User: The target is a thioesterase domain-containing protein from Tsukamurella.

Target sequence: MTFQELVDYNASLPFNRWAGIEVLSADREEVVLRLERRDDLCQNVGGLHAALIAGVLENACGYALAMHPGAGGLVTQMDTQFLRPAQGEAFLAVGRVIKPGSKQSFSEADFFVEVDGARGPRFATARALIVPS

Starting nanobody, numbered sequentially: QVQLQESGGGLVQPGGSLRLSCAASGSLKEENIMGWYRQTPGNQRELVATITSEGNPNYADSLKGRFTISRENAENTVYLQMNSLKPEDTAIYYCKYVDWDDDDNEEDYWGQGTQVTVSS

A model of the two together, with the target as the first chain:
Amino acid sequence: MTFQELVDYNASLPFNRWAGIEVLSADREEVVLRLERRDDLCQNVGGLHAALIAGVLENACGYALAMHPGAGGLVTQMDTQFLRPAQGEAFLAVGRVIKPGSKQSFSEADFFVEVDGARGPRFATARALIVPS
Amino acid sequence: QVQLQESGGGLVQPGGSLRLSCAASGSLKEENIMGWYRQTPGNQRELVATITSEGNPNYADSLKGRFTISRENAENTVYLQMNSLKPEDTAIYYCKYVDWDDDDNEEDYWGQGTQVTVSS
């Protein structure tokens, strides 16, 4: 999948359009997603909702594998650590393939507060098992 | 307390190259972001490029492929390689260092600026 194909695919997903999940960059090395804070994306007051955090990390994991030729599938298991509150005005999720495979693949992702356009404090991380669908 | 020492600015003809350097000293934290901003008269400082202590760069979209940021952590020095310079790149270039505490309170430090002038 090319970068533009991933952008178009992501924009076709109703949840991702509603949440404002943007694909900033994507190649075989990594995928970077961006999300701006909105009050209706947060849990109670303060940080991003944990369900949204997990959802964006799952996208980053799956999208990272989609950049590999002939690869893709469904995330069937994901392990997530919520390291600190997701506080800030914008956030960057970075996904990478750990190991591609024909029967199963593994990806990982990290979620950062954006500081001056860069990856600032990391507030969550995930690893995902992806199987062909 | 962080101190920034910039160098490498000057006068260059269109199409030329310059390499800016910024050395950070003082009470540096392991996790930080260093970068470059530029400012023309009457305008706000605009982002040029940043790089994390792990080496992850970020660039303003308008500078696509002409500028490269790099970093030497052993000397806490960041570099900006500027190629294919245009008159529009004429500005004061400021080094910035950013870190944060355990509560994610950001602390920003700025250099004094170095003039880059691109003219025939």

All structures and effects here come from computational prediction and scoring, and none is confirmed by experiment.

What does W100I do in the binder?

Reply: Trp100, in CDR3, rests against the target's Gly120 and Pro121. Replacing it with isoleucine is predicted to weaken binding, so the starting sequence remains the working design. The mutant has no reliable pose; a small branched side chain probably cannot cover this glycine-proline surface as the broad indole ring does.

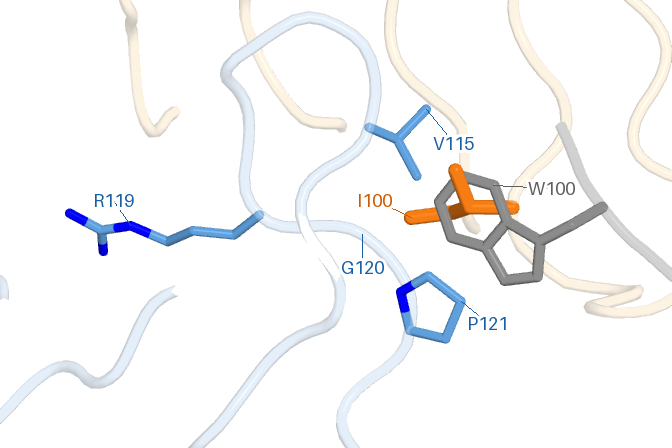
W100I is overlaid on the earlier pose, with the old side chain gray, the new one orange, and target residues Val115, Arg119, Gly120 and Pro121 blue. Here and below, any dashes link polar atoms that lie close in one sampled model; the text goes by what most predictions agree on, which may be fewer bonds.

User: What about I33H?

Reply: Ile33, in CDR1, touches the target's Val115 and Ala118. The mutant is inferior by the score and is set aside. It cannot be placed with confidence, but a polar imidazole plausibly suits these nonpolar neighbors poorly.

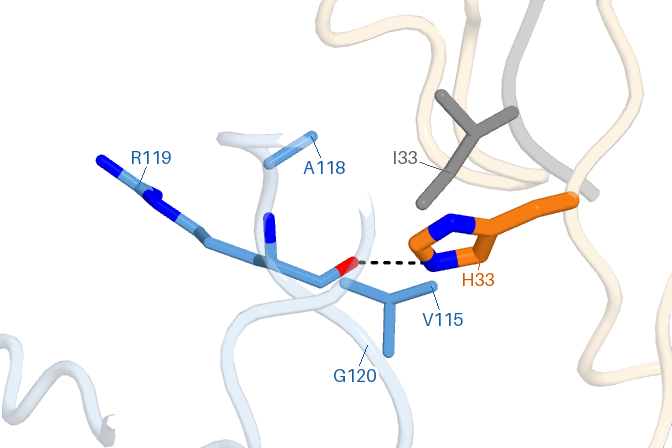
I33H is shown with target residues Val115, Ala118, Arg119 and Gly120.

User: How does W100H fare?

Reply: This puts a smaller ring where Trp100 meets the target's Gly120 and Pro121. The result is a predicted loss, and tryptophan stays. No dependable pose emerges. A ring alone seems insufficient, perhaps because histidine offers less surface and more polarity.

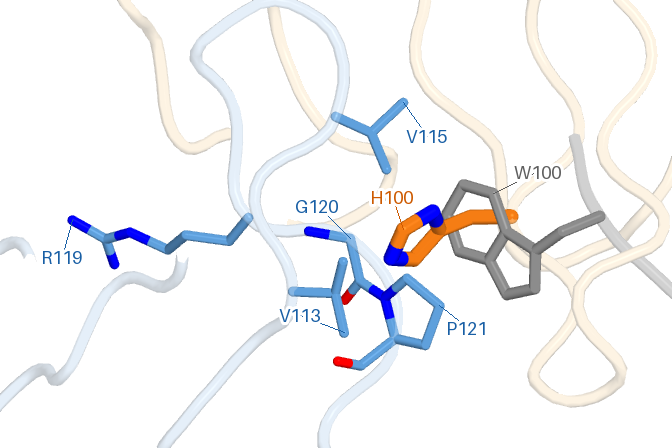
W100H is overlaid on the earlier pose beside target residues Val113, Val115, Arg119, Gly120 and Pro121.

User: And D104G?

Reply: Asp104, in CDR3, forms a salt bridge with the target's Arg84 and lies against both it and Pro121. Removing the side chain brings a large predicted gain, and this mutant becomes the working design. Gly104 only grazes those residues, but the binder's Val98 now meets target Val115, and its Asp102 makes a backbone hydrogen bond to Arg84. Glycine may let the loop settle into a fit worth more than the salt bridge.

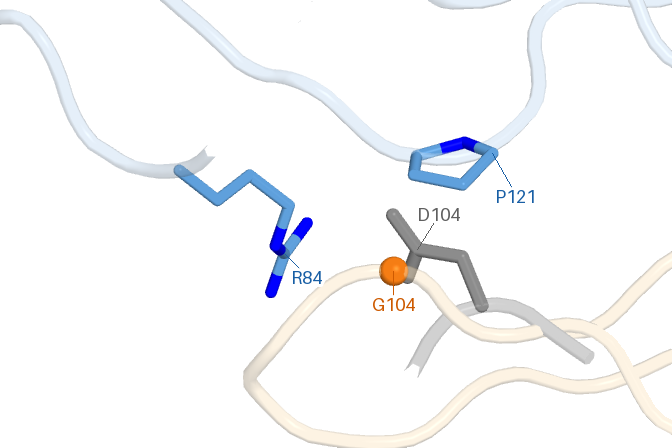
D104G appears with the target's Arg84 and Pro121.

User: What happens with G55L?

Reply: Gly55, in CDR2, has no consistent contact with the target. Predicted binding is essentially unchanged, so glycine is kept. Leucine finds no lasting partner either, which probably explains why the added bulk matters little.

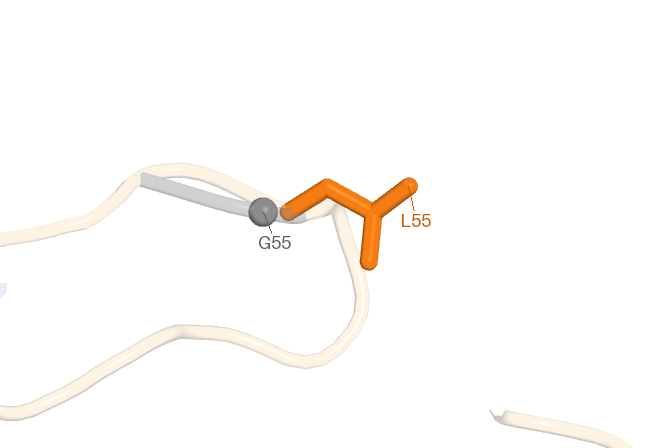
G55L is shown with no target residue near enough to draw.

User: What do V98I and E107F do together?

Reply: Both lie in CDR3, where Val98 touches the target's Val115 and Glu107 has no regular target partner. The double mutant is superior by the score, and both mutations enter the working design. Ile98 reaches target Asp116 as well as Val115, while Phe107 makes no persistent contact. Isoleucine's extra carbon may improve the packing, but neither mutation is tested alone, so neither can take the credit.

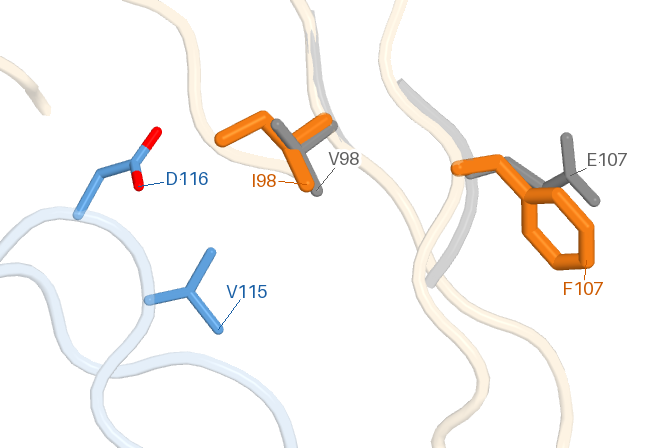
V98I and E107F are drawn with the target's Val115 and Asp116.

User: What is the effect of N58F?

Reply: Asn58, in CDR2, sits against the target's Gly117. The mutant is about level by the score and is not adopted. Phe58 touches the same glycine, while the binder's Ile98 loses contact with target Asp116. The ring apparently fits without finding anything new.

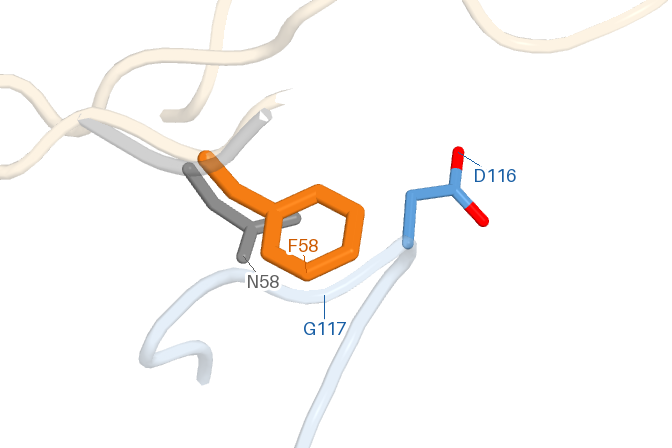
N58F is shown beside target residues Asp116 and Gly117.

User: And K96R?

Reply: Lys96, in CDR3, forms a salt bridge with the target's Asp116. There is no clear predicted gain or loss, so lysine remains. Arginine preserves the bridge, suggesting that either positive side chain serves, although the binder's Ile33 and Ile98 lose their contacts with target Ala118 and Asp116, respectively.

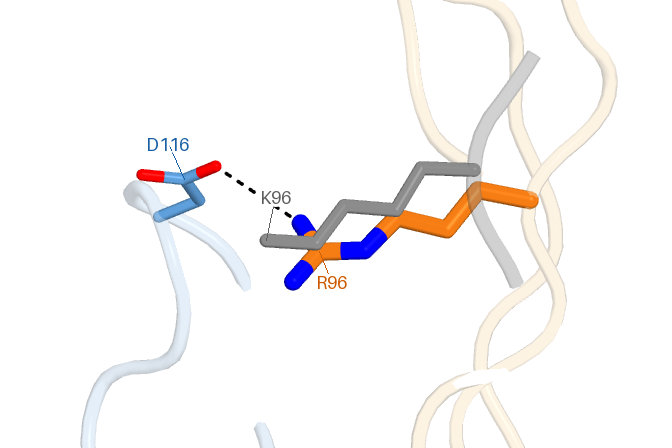
K96R appears with the target's Asp116.

User: How about N58Q with W100V?

Reply: The binder's Asn58 touches target Gly117, and its Trp100 covers Gly120 and Pro121. This pair is predicted to weaken binding greatly and is dropped. There is no trustworthy pose to inspect. Losing the indole is a plausible cause, given the other mutants at position 100, but the longer glutamine may contribute too.

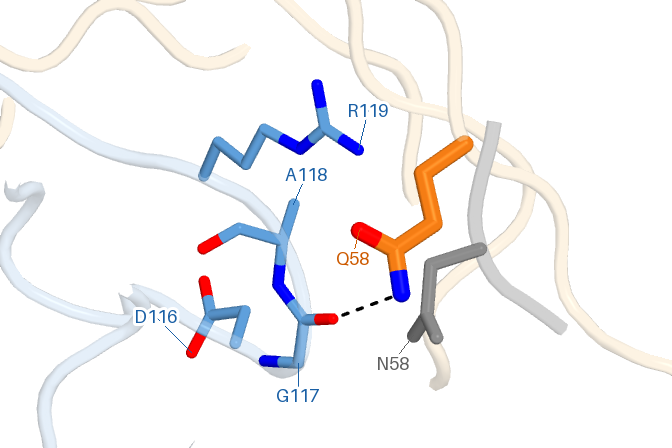
N58Q is drawn with target residues Asp116, Gly117, Ala118 and Arg119.

User: What does T50K do?

Reply: In the working design, Thr50 of CDR2 hydrogen-bonds to the backbone of the target's Asp116. Lysine produces a large predicted loss, so threonine stays. The mutant's placement is uncertain, but a long, charged side chain probably cannot reproduce the short hydroxyl's bond and may crowd the target loop.

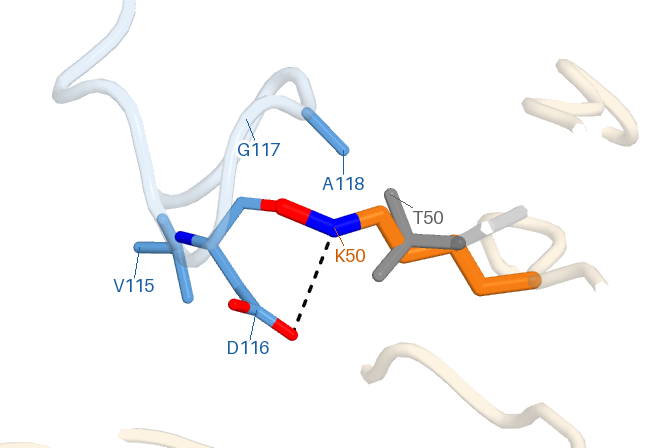
T50K is shown with target residues Val115, Asp116, Gly117 and Ala118.

User: What about N56W combined with W100S?

Reply: Asn56, in CDR2, lies against the target's Arg119, and Trp100 against its Gly120 and Pro121. By the score this mutant is far inferior, and neither mutation is kept. It yields no convincing pose. Small, polar serine likely gives up the indole's packing, though the effect of extra bulk at position 56 cannot be separated out.

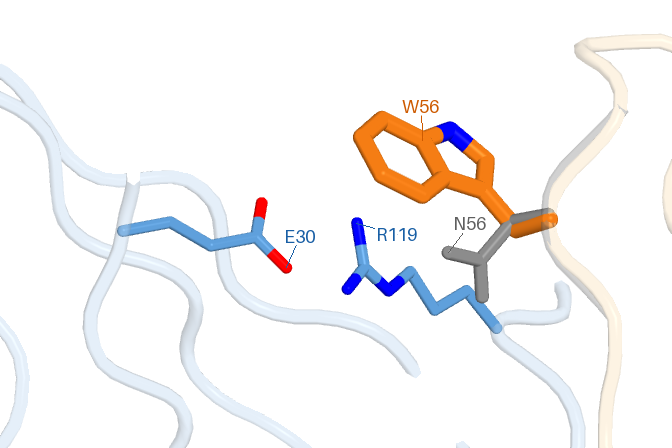
N56W is overlaid on the earlier pose with the target's Glu30 and Arg119.

User: How does E106L compare?

Reply: Glu106, in CDR3, touches the target's Val115. The mutation is predicted to strengthen binding and joins the working design. Leu106 contacts both Val115 and Pro121, although the binder's Ile98 no longer reaches target Asp116. Leucine probably suits this nonpolar patch better, and it removes a negative charge that lies near Asp116 in the starting design.

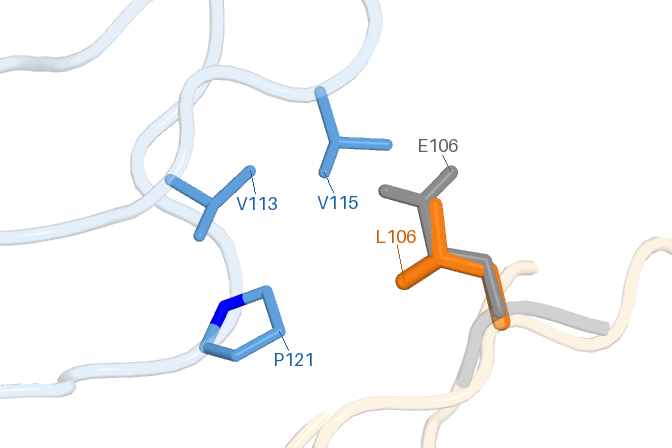
E106L appears with target residues Val113, Val115 and Pro121.

User: And L106I?

Reply: The binder's Leu106 rests on the target's Val115 and Pro121. Its isomer scores about the same, so leucine is retained. Ile106 keeps both contacts; elsewhere in the binder, Ile98 regains target Asp116 while Thr50 loses its hydrogen bond to that residue's backbone. Nonpolar character seems to matter more here than where the side chain branches.

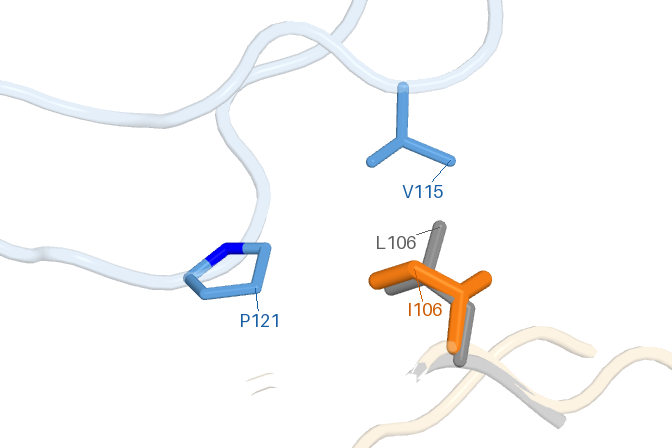
L106I is drawn beside the target's Val115 and Pro121.

User: What happens with D102N?

Reply: Asp102, in CDR3, makes a backbone hydrogen bond to the target's Arg84. Neutralizing it leaves predicted binding much as it is, and the working design stands. Asn102 makes the same bond, which presumably needs no side-chain charge.

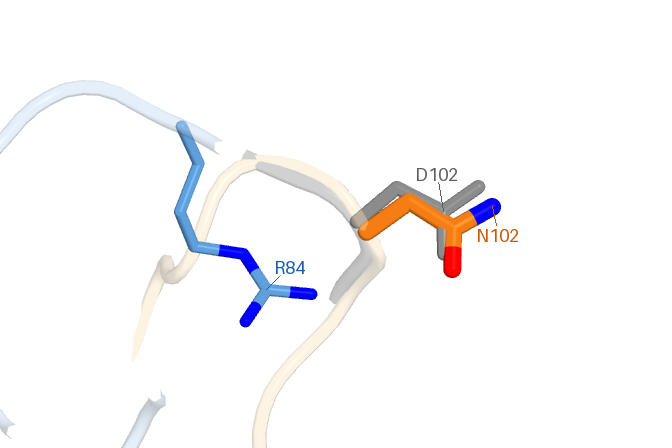
D102N is shown with the target's Arg84.

User: What does I33V do?

Reply: The binder's Ile33 contacts the target's Val115 and Ala118. Shortening it is neutral by the score, and isoleucine stays. Val33 holds on to Ala118 but no longer reaches Val115. Set beside the histidine mutant, this suggests that the position tolerates a smaller aliphatic side chain more readily than a polar ring.

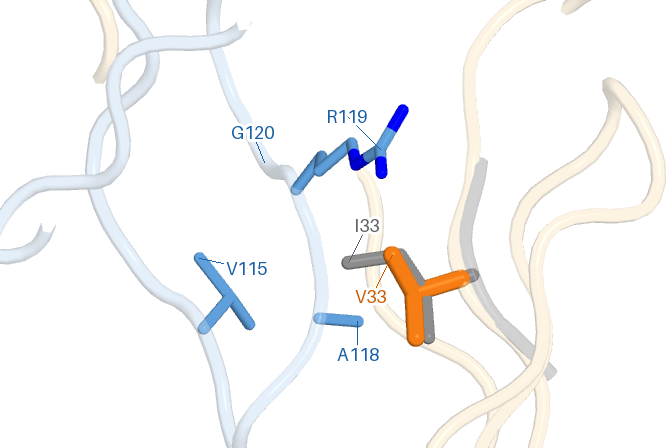
I33V appears with target residues Val115, Ala118, Arg119 and Gly120.

User: How about D102Y?

Reply: The binder's Asp102 engages target Arg84 through a backbone hydrogen bond. Tyrosine makes no appreciable difference to the score and is not carried forward. The bond persists, as it does with asparagine, so the main chain appears to be what counts here.

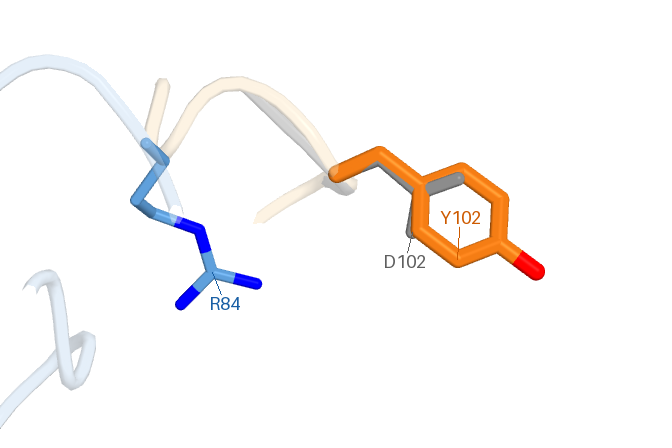
D102Y is drawn with the target's Arg84.

User: Which design ranks highest overall?

Reply: It is the working design carrying D104G, V98I, E107F and E106L, which is far superior to the start by the score and has a confidently predicted interface.

Its sequence is: QVQLQESGGGLVQPGGSLRLSCAASGSLKEENIMGWYRQTPGNQRELVATITSEGNPNYADSLKGRFTISRENAENTVYLQMNSLKPEDTAIYYCKYIDWDDDGNLFDYWGQGTQVTVSS

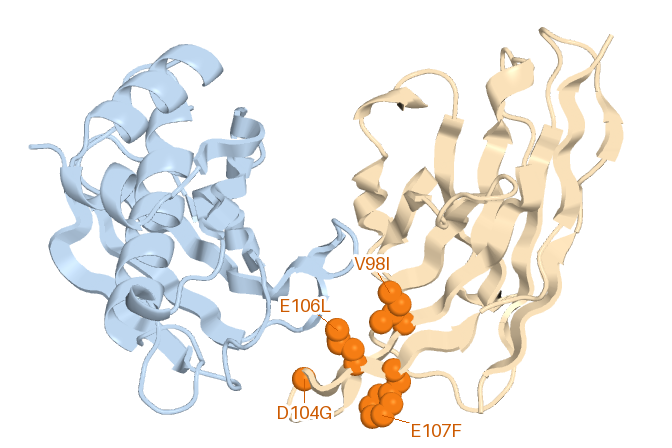
The whole final complex is shown with the target pale blue, the binder pale orange, and side chains that differ from the start as orange spheres.

User: What does this target want from a binder?

Reply: The predictions favor nonpolar cover for the target's strand residues Val115, Ala118, Gly120 and Pro121. In the binder, that means tryptophan at 100, leucine or isoleucine at 106, and isoleucine or valine at 33. Ile98 also lies on this surface, though its predicted benefit is seen only together with Phe107.

Around the target's loop residue Asp116, the favored design supplies polar partners: lysine or arginine at 96, with hydrogen bonds from Thr50 and the framework's Tyr37. The binder's Thr52 and Asn56 meet target Arg119, the latter with a hydrogen bond, but neither is varied alone. Glycine is favored over aspartate at 104, possibly because it lets CDR3 offer its backbone to target Arg84. Binder positions 55, 58 and 102 accept the single mutations tried without a predicted gain.

The predictions argue against a smaller residue in place of the binder's Trp100, histidine at 33, lysine at 50 and glutamate at 106.